Designing a nanobody against bacterial Cas2

The target is Cas2, a CRISPR-associated endoribonuclease from bacteria. The site spans strands, helices and loops, including the C-terminal tail of the chain shown.

Target sequence: MWIVVMFDLPTDTKAARRAYTYFRKKLLQDGFTMMQYSVYIRHCASEENAEVHFGRVERFVPDDGEVRIISITDKQFERMRVYWGKRRKPPEHPPAQLELF

Starting nanobody: EVQLVESGGGLVQAGGSLRLFCAASGFSVIGLDVAWLRQAPGKRREWVAYINVLQNIYYADSVRDRFTISRDNAKNTVSLQMNSLKPEDTAIYFCAAIPHGGSAEERRNLDSWHWGQGTQVTVSS

Modelled complex:
């Protein structure tokens, strides 16, 4: 199953920007990957494993802002429709772990 | 038991094509990033192609436009179509699965990756 985290966090003050950066860091450290701005995903092998990550995300949530979490099945994730605008540039940076080679 | 097994290697003449397969057992590739790497005799292992869980695909410059990585989640396999092969493509080719749900530290720890044993590709001139 997949967890999808969607958030809308303020960035209008220095403290808000630090909280935003901290939340993103915690998601990445917990094994989430950015799918697009403010949308992060993680694969979980079981419902029990997903509950662990729901609890962690709840603890990371900043005092100000809004976070939504949903789980979807692997089949639903595979059926995701992706549409690109004509001006979208493809990703150019390979994943950082490939720098080891 | 978690295993990756490469197949499809062999001897081919320059300009020819081969298709490599990486079959996973004991786990699903749907939640994993998969890389193809190669190692020529006396050389360091180098990455060749990478496909992430979002179907974003990356190629090393040396193989761009000649190699195509693809994922078949129904068969639990990843493949590498190699066209216009050159003698410098001669190497042992490895597939590796990188845990997507792991931390950034785990993704950079090569011991946490699942590695295949490799398949030999030999391109004669």
């Amino acid at each position: 199953m997949w967890i999808v985290v969607m958030f809308d966090l303020p960035t209008d003050t220095k403290a808000a920007r630090r909280a935003y950066t901290y939340f993103r860091k915690k998601l990445l450290q917990d094994g989430f990957t950015m799918m697009q701005y403010s949308v992060y995903i993680r694969h979980c092998a079981s419902e029990e494993n997903a509950e662990v990550h729901f609890g962690r995300v709840e603890r990371f949530v900043p005092d100000d802002g809004e976070v939504r979490i949903i789980s979807i099945t692997d089949k639903q994730f595979e059926r995701m429709r992706v549409y690109w605008g004509k001006r979208r540039k493809p990703p150019e940076h390979p994943p950082a772990q490939l720098e080891l080679f | 038991e978690v295993q990756l097994v490469e197949s499809g290697g062999g001897l081919v003449q320059a300009g020819g094509s081969l298709r490599l397969f990486c079959a996973a057992s004991g786990f699903s590739v749907i939640g994993l990033d998969v890389a193809w790497l190669r190692q020529a005799p006396g050389k360091r292992r180098e990455w060749v192609a990478y496909i992430n869980v979002l179907q974003n695909i990356y190629y090393a410059d040396s193989v761009r436009d000649r190699f195509t990585i693809s994922r078949d989640n129904a068969k639990n396999t990843v493949s590498l179509q190699m066209n216009s092969l050159k003698p410098e493509d001669t190497a042992i080719y490895f597939c590796a699965a990188i845990p997507h749900g792991g931390s950034a530290e785990e993704r950079r720890n090569l011991d946490s990756w699942h590695w295949g044993q490799g398949t030999q590709v030999t391109v004669s001139s």

All structures and binding effects here are computed, and none has been measured. Numbering runs sequentially along each chain rather than by an antibody scheme. Each step changes the template, meaning the best nanobody so far.

1. Problem: Gly102, in CDR3, grazes target Gly31. What does Gly102Ala do? Solution: Predicted affinity stays about level, and the template is kept. Ala102 also just brushes that glycine. Elsewhere, the nanobody's hydrogen bond to target Gln97 passes from Tyr50 to the Arg107 backbone, and its Ala35 meets target Phe101.

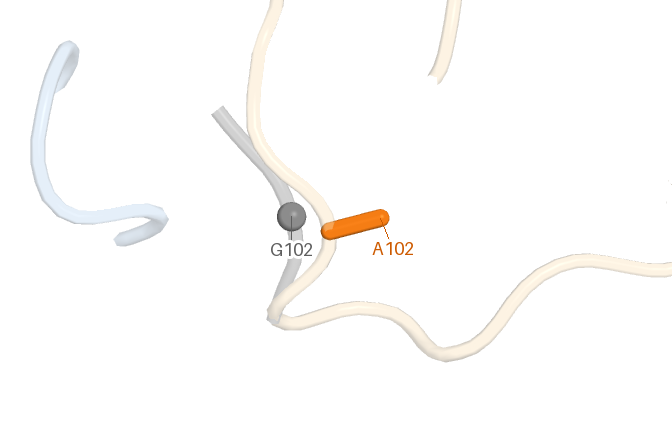
Gly102Ala, with the old side chain gray and the new one orange; target residues, blue in close-ups, are too distant to appear here. Here and below, any dashes link polar atoms that lie close in one sampled model; the text goes by what most predictions agree on, which may be fewer bonds.

2. Problem: In CDR1, Ile30 rests against target Asp74 and Glu78, and Asp33 grazes target Gln97. In CDR3, Ser103 skims target Leu28, Gln29 and Gly31. How does Ile30Val+Asp33Asn+Ser103Arg fare? Solution: It comes out behind in the prediction and is dropped. The variant cannot be placed reliably on the target, so contacts cannot show which change is responsible.

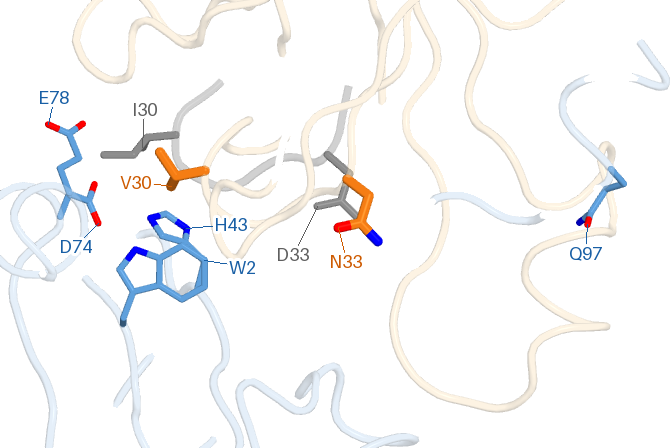
Ile30Val+Asp33Asn, with target Trp2, His43, Asp74, Glu78 and Gln97.

3. Problem: Gly31 in CDR1 lightly touches target Trp2 and His43, Gln55 in CDR2 has no consistent partner, and Arg108 in CDR3 lies against target Gln97. What follows from Gly31Ala+Gln55Arg+Arg108Lys? Solution: The modelled interaction gets stronger, and this variant becomes the template. Ala31 settles against both target rings, while Lys108 has no stable contact. Arg55 leans on target Met80 and hydrogen-bonds to the backbone of target Phe77, Glu78 and Met80. Its long, positive side chain plausibly suits carbonyls exposed at a helix end, though this step cannot separate the three changes.

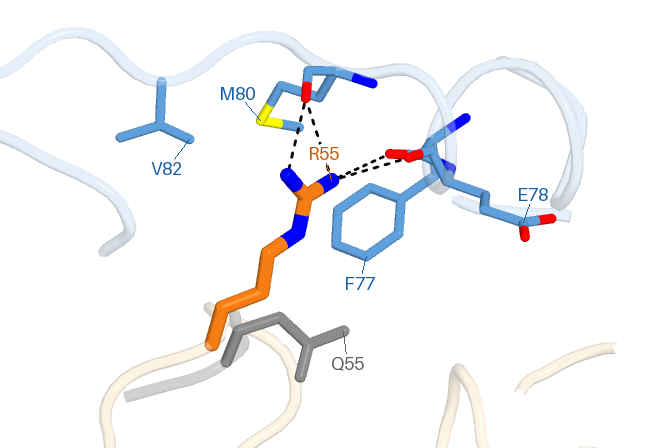
Gln55Arg, with target Phe77, Glu78, Met80 and Val82.

4. Problem: The methyl of Ala31 sits against target Trp2 and His43. What happens when Ala31Gly removes it? Solution: The prediction hardly moves, and the template keeps alanine. Glycine only grazes the rings, while nanobody Arg55 trades its contacts with target Met80 for a salt bridge to target Glu78. The methyl alone therefore seems unlikely to explain step 3.

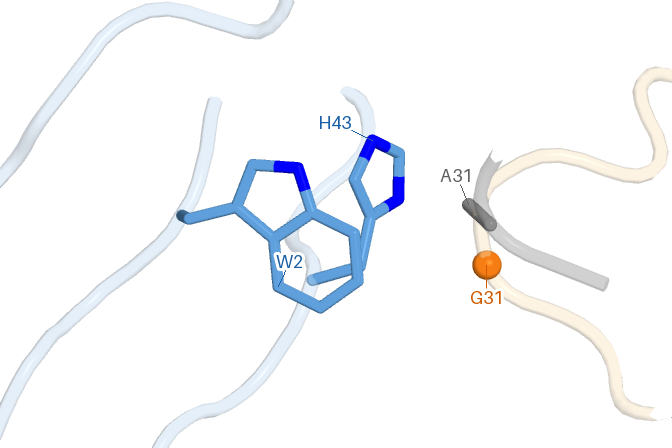
Ala31Gly, beside target Trp2 and His43.

5. Problem: Leu110, in CDR3, contacts target Phe101. Does Leu110Thr alter predicted affinity? Solution: There is little difference, so leucine stays. The smaller, more polar threonine still reaches the same ring, suggesting that this contact does not need a full leucine.

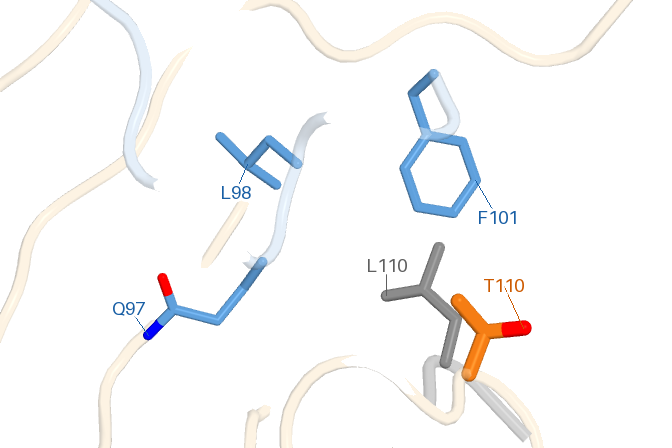
Leu110Thr, with target Gln97, Leu98 and Phe101.

6. Problem: Lys108 has no regular partner on the target. How does Lys108Tyr compare? Solution: It comes out roughly even in the prediction and is not carried forward. Tyrosine lies against target Gln97, but that added contact with a polar side chain appears to be worth little.

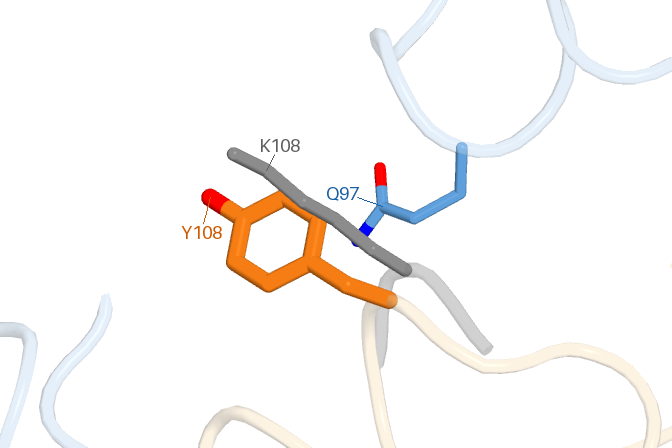
Lys108Tyr, beside target Gln97.

7. Problem: Ala31 meets target Trp2 and His43, Tyr58 in CDR2 lies along target Pro91, His93 and Pro94, and Arg107 in CDR3 brushes target Gln97. What does Ala31Leu+Tyr58Trp+Arg107Phe do? Solution: Predicted affinity decreases, and the template stands. No dependable binding arrangement emerges. All three new side chains are bulky and hydrophobic, so crowding is possible, but this step cannot locate it.

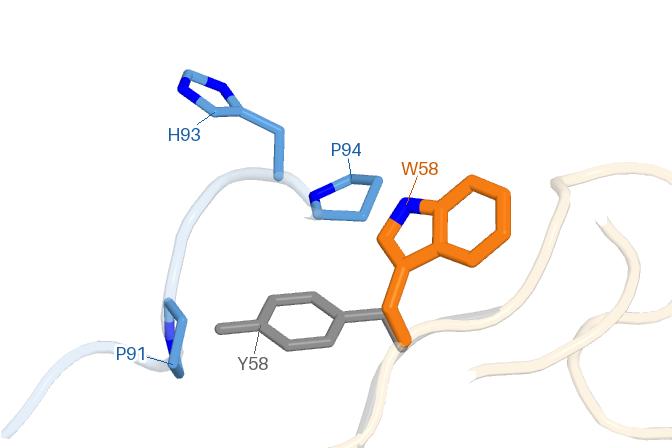
Tyr58Trp, with the variant overlaid on the template's pose near target Pro91, His93 and Pro94.

8. Problem: Ala31 rests on target Trp2 and His43. In CDR3, the Gly101 backbone hydrogen-bonds to target Arg42, and Gly102 skims target Gly31. What is the effect of Ala31Phe+Gly101Trp+Gly102Tyr? Solution: The modelled interaction gets far weaker, and the changes are discarded. The complex is too uncertain to yield contacts. Large rings may not fit where such small residues sat, and losing both glycines may also restrict the loop.

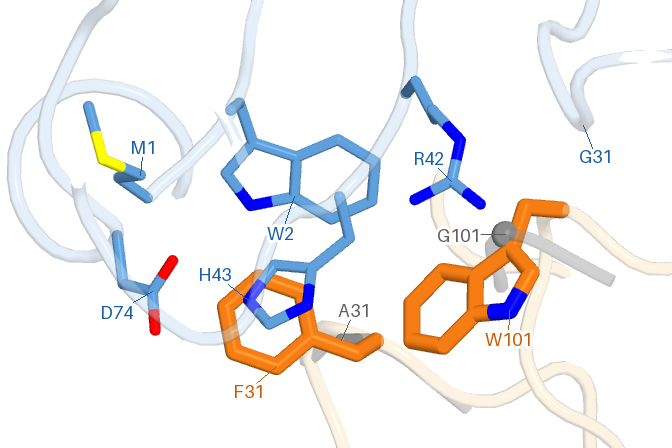
Ala31Phe+Gly101Trp, overlaid on the template's pose near target Trp2, Gly31, Arg42 and His43.

9. Problem: Gly102 still grazes target Gly31, but the template now carries the changes from step 3. How does Gly102Ala fare here? Solution: Predicted affinity increases, and Ala102 joins the template. Its own contact remains marginal, while nanobody His100 gains one with target Ile41. Alanine may steady the loop in this setting, but the contacts do not explain why the same change was neutral in step 1.

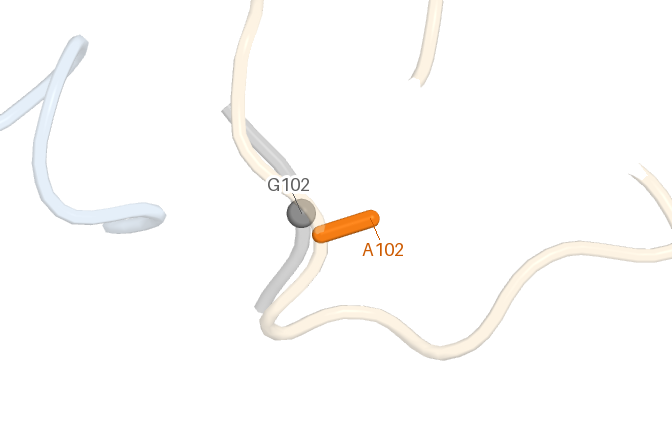
Gly102Ala, with no target residue near enough to be drawn.

10. Problem: Lys108 now rests against target Leu100. What comes of restoring the starting residue with Lys108Arg? Solution: The modelled interaction is about as strong, and lysine is retained. Arginine keeps that contact, while nanobody Arg55 loses its hydrogen bond to the target Glu78 backbone. Together with step 4, this points to Gln55Arg as the likeliest source of the gain in step 3, although that change has not been tested alone.

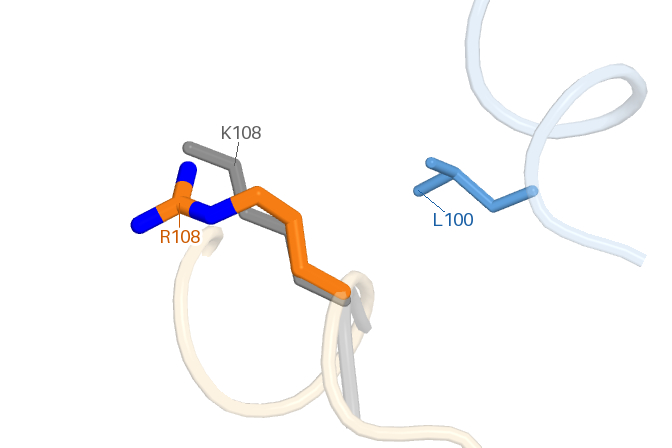
Lys108Arg, beside target Leu100.

11. Problem: Gly101 hydrogen-bonds to target Arg42 through its backbone. What does Gly101Ser do? Solution: The variant comes out behind in the prediction, so glycine stays. Serine touches target Gly31, but the backbone bond disappears, and nanobody His100 loses its packing against target Trp2, Ile41 and Arg42. Even a small side chain here seems to displace the loop, perhaps because its shape depends on glycine's flexibility.

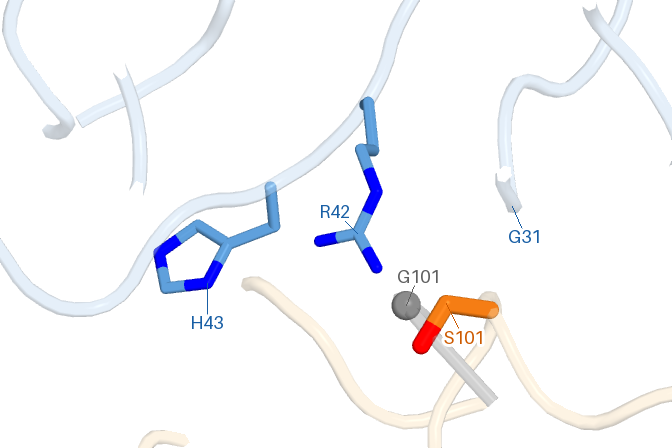
Gly101Ser, with target Gly31, Arg42 and His43.

12. Problem: Ala31 lies against target Trp2 and His43. What happens with Ala31Leu alone? Solution: Predicted affinity decreases sharply, and the template is unchanged. The variant has no trustworthy placement. Since glycine and alanine both fit, while every variant with leucine or phenylalanine here falls behind, the space beside these rings is probably tight.

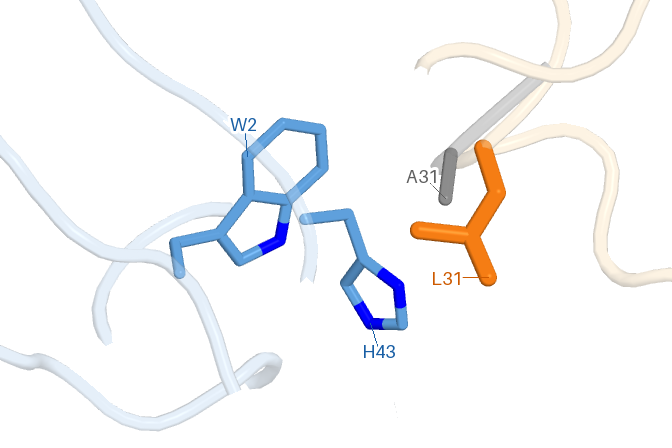
Ala31Leu, beside target Trp2 and His43.

13. Problem: Ser103 brushes target Gln29 and Gly31, Lys108 contacts target Leu100, and Leu110 contacts target Phe101. How does Ser103Asn+Lys108Ser+Leu110Val compare? Solution: The prediction is essentially a tie, and none of the changes is kept. Asn103 and Ser108 make only glancing contacts. Val110 meets target Gln97, Leu98 and Phe101, while nanobody Trp113 loses target Gln97 and Phe101. Gains and losses along the tail may cancel.

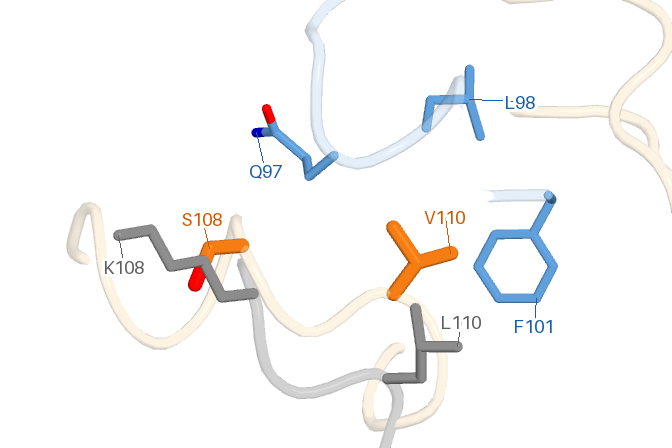
Leu110Val+Lys108Ser, with the template overlaid on the variant's pose near target Gln97, Leu98 and Phe101.

14. Problem: Ser103 is in light contact with target Gln29 and Gly31. What does the negative charge of Ser103Asp do? Solution: Predicted affinity holds about steady, and serine remains. Aspartate just reaches target Gln29, and nanobody Phe27 picks up target His43. Position 103 may be too peripheral for this charge to matter.

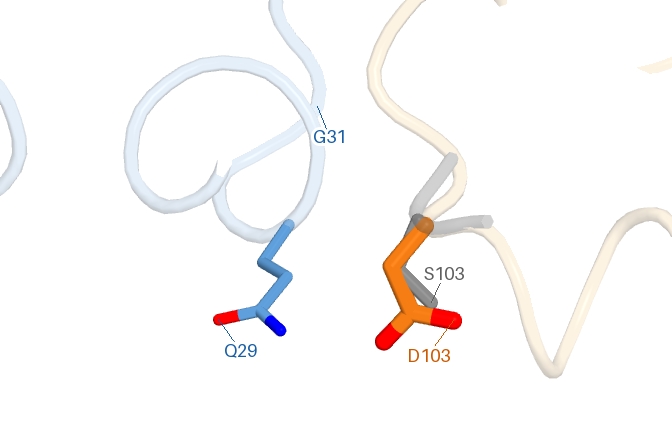
Ser103Asp, with target Gln29 and Gly31.

15. Problem: His100, in CDR3, sits against target Trp2, Thr33, Ile41 and Arg42, and hydrogen-bonds to target Thr33 and the target His43 backbone. What follows from His100Asn? Solution: The modelled interaction gets much stronger, making this the template. Asparagine preserves those hydrogen bonds and nestles against target Trp2 and His43. New backbone-to-backbone hydrogen bonds join nanobody Gly101 to target Gly31 and nanobody Ala104 to target Leu28. The compact amide probably does the polar work of histidine while letting the loop settle closer.

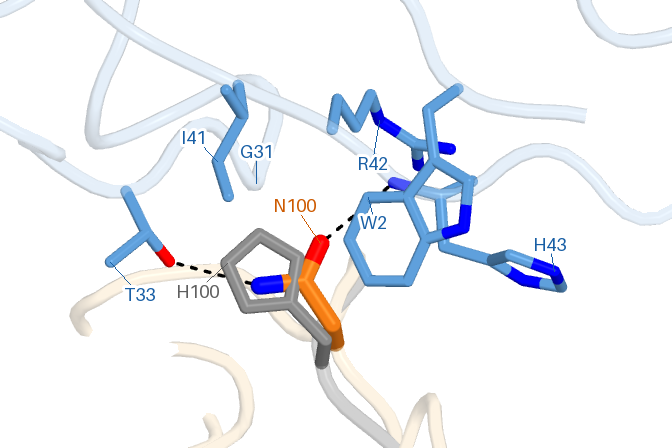
His100Asn, with target Trp2, Gly31, Thr33, Ile41, Arg42 and His43.

16. Problem: The Arg107 backbone now hydrogen-bonds to target Gln97. What does Arg107Leu do? Solution: It comes out about level in the prediction, and arginine stays. Leucine only grazes that glutamine, and the bond between nanobody Gly101 and target Gly31 is lost, while nanobody Ile30 gains contact with target Glu78. Neither lost hydrogen bond appears essential.

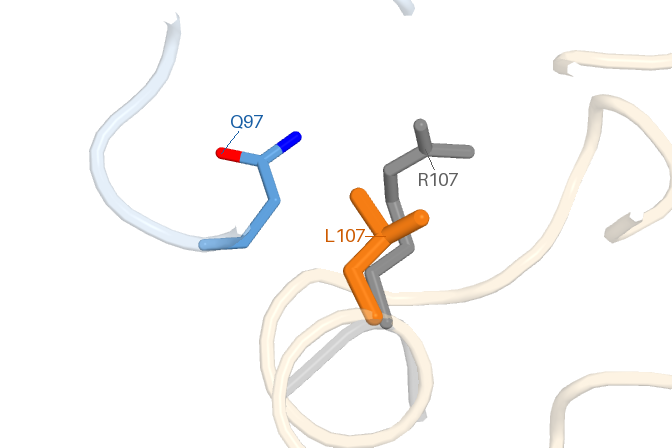
Arg107Leu, beside target Gln97.

The best design overall is the template from step 15, which carries Gly31Ala+Gln55Arg+His100Asn+Gly102Ala+Arg108Lys. It comes out far ahead of the start in the prediction, with a confidently modelled interface.

Final nanobody: EVQLVESGGGLVQAGGSLRLFCAASGFSVIALDVAWLRQAPGKRREWVAYINVLRNIYYADSVRDRFTISRDNAKNTVSLQMNSLKPEDTAIYFCAAIPNGASAEERKNLDSWHWGQGTQVTVSS

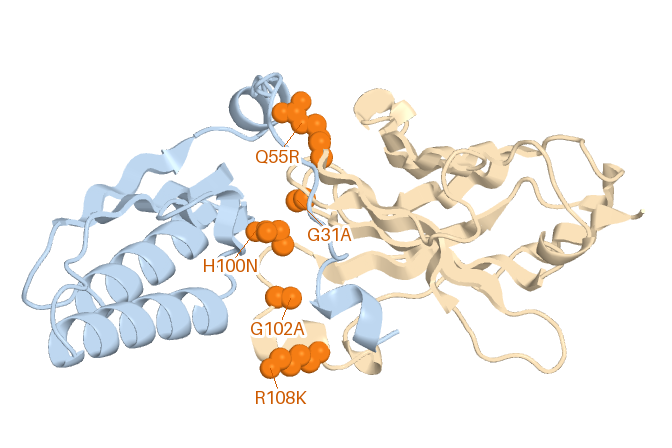
The final complex, with the target pale blue, the nanobody pale orange and side chains that differ from the start as orange spheres.

Against this target, the predictions favor a compact CDR3 stretch whose backbone can approach the surface. That means asparagine at nanobody position 100, hydrogen-bonding to target Thr33 and His43, followed by glycine at 101 and, in this background, alanine at 102. They also favor alanine or glycine at position 31, beside target Trp2 and His43, and probably arginine at 55, reaching the target backbone around Met80.

The modelled interface also rests on nanobody Leu37, Trp47, Tyr50, Tyr58, Trp113 and Trp115, which cradle the target's largely hydrophobic tail, and on Leu54, which meets target Met35, Ile41 and Phe77. No step tests these individually. Nanobody positions 103, 107, 108 and 110 accept some substitutions with little predicted effect. The predictions argue against bulk at position 31 and against replacing Gly101, even with a residue as small as serine.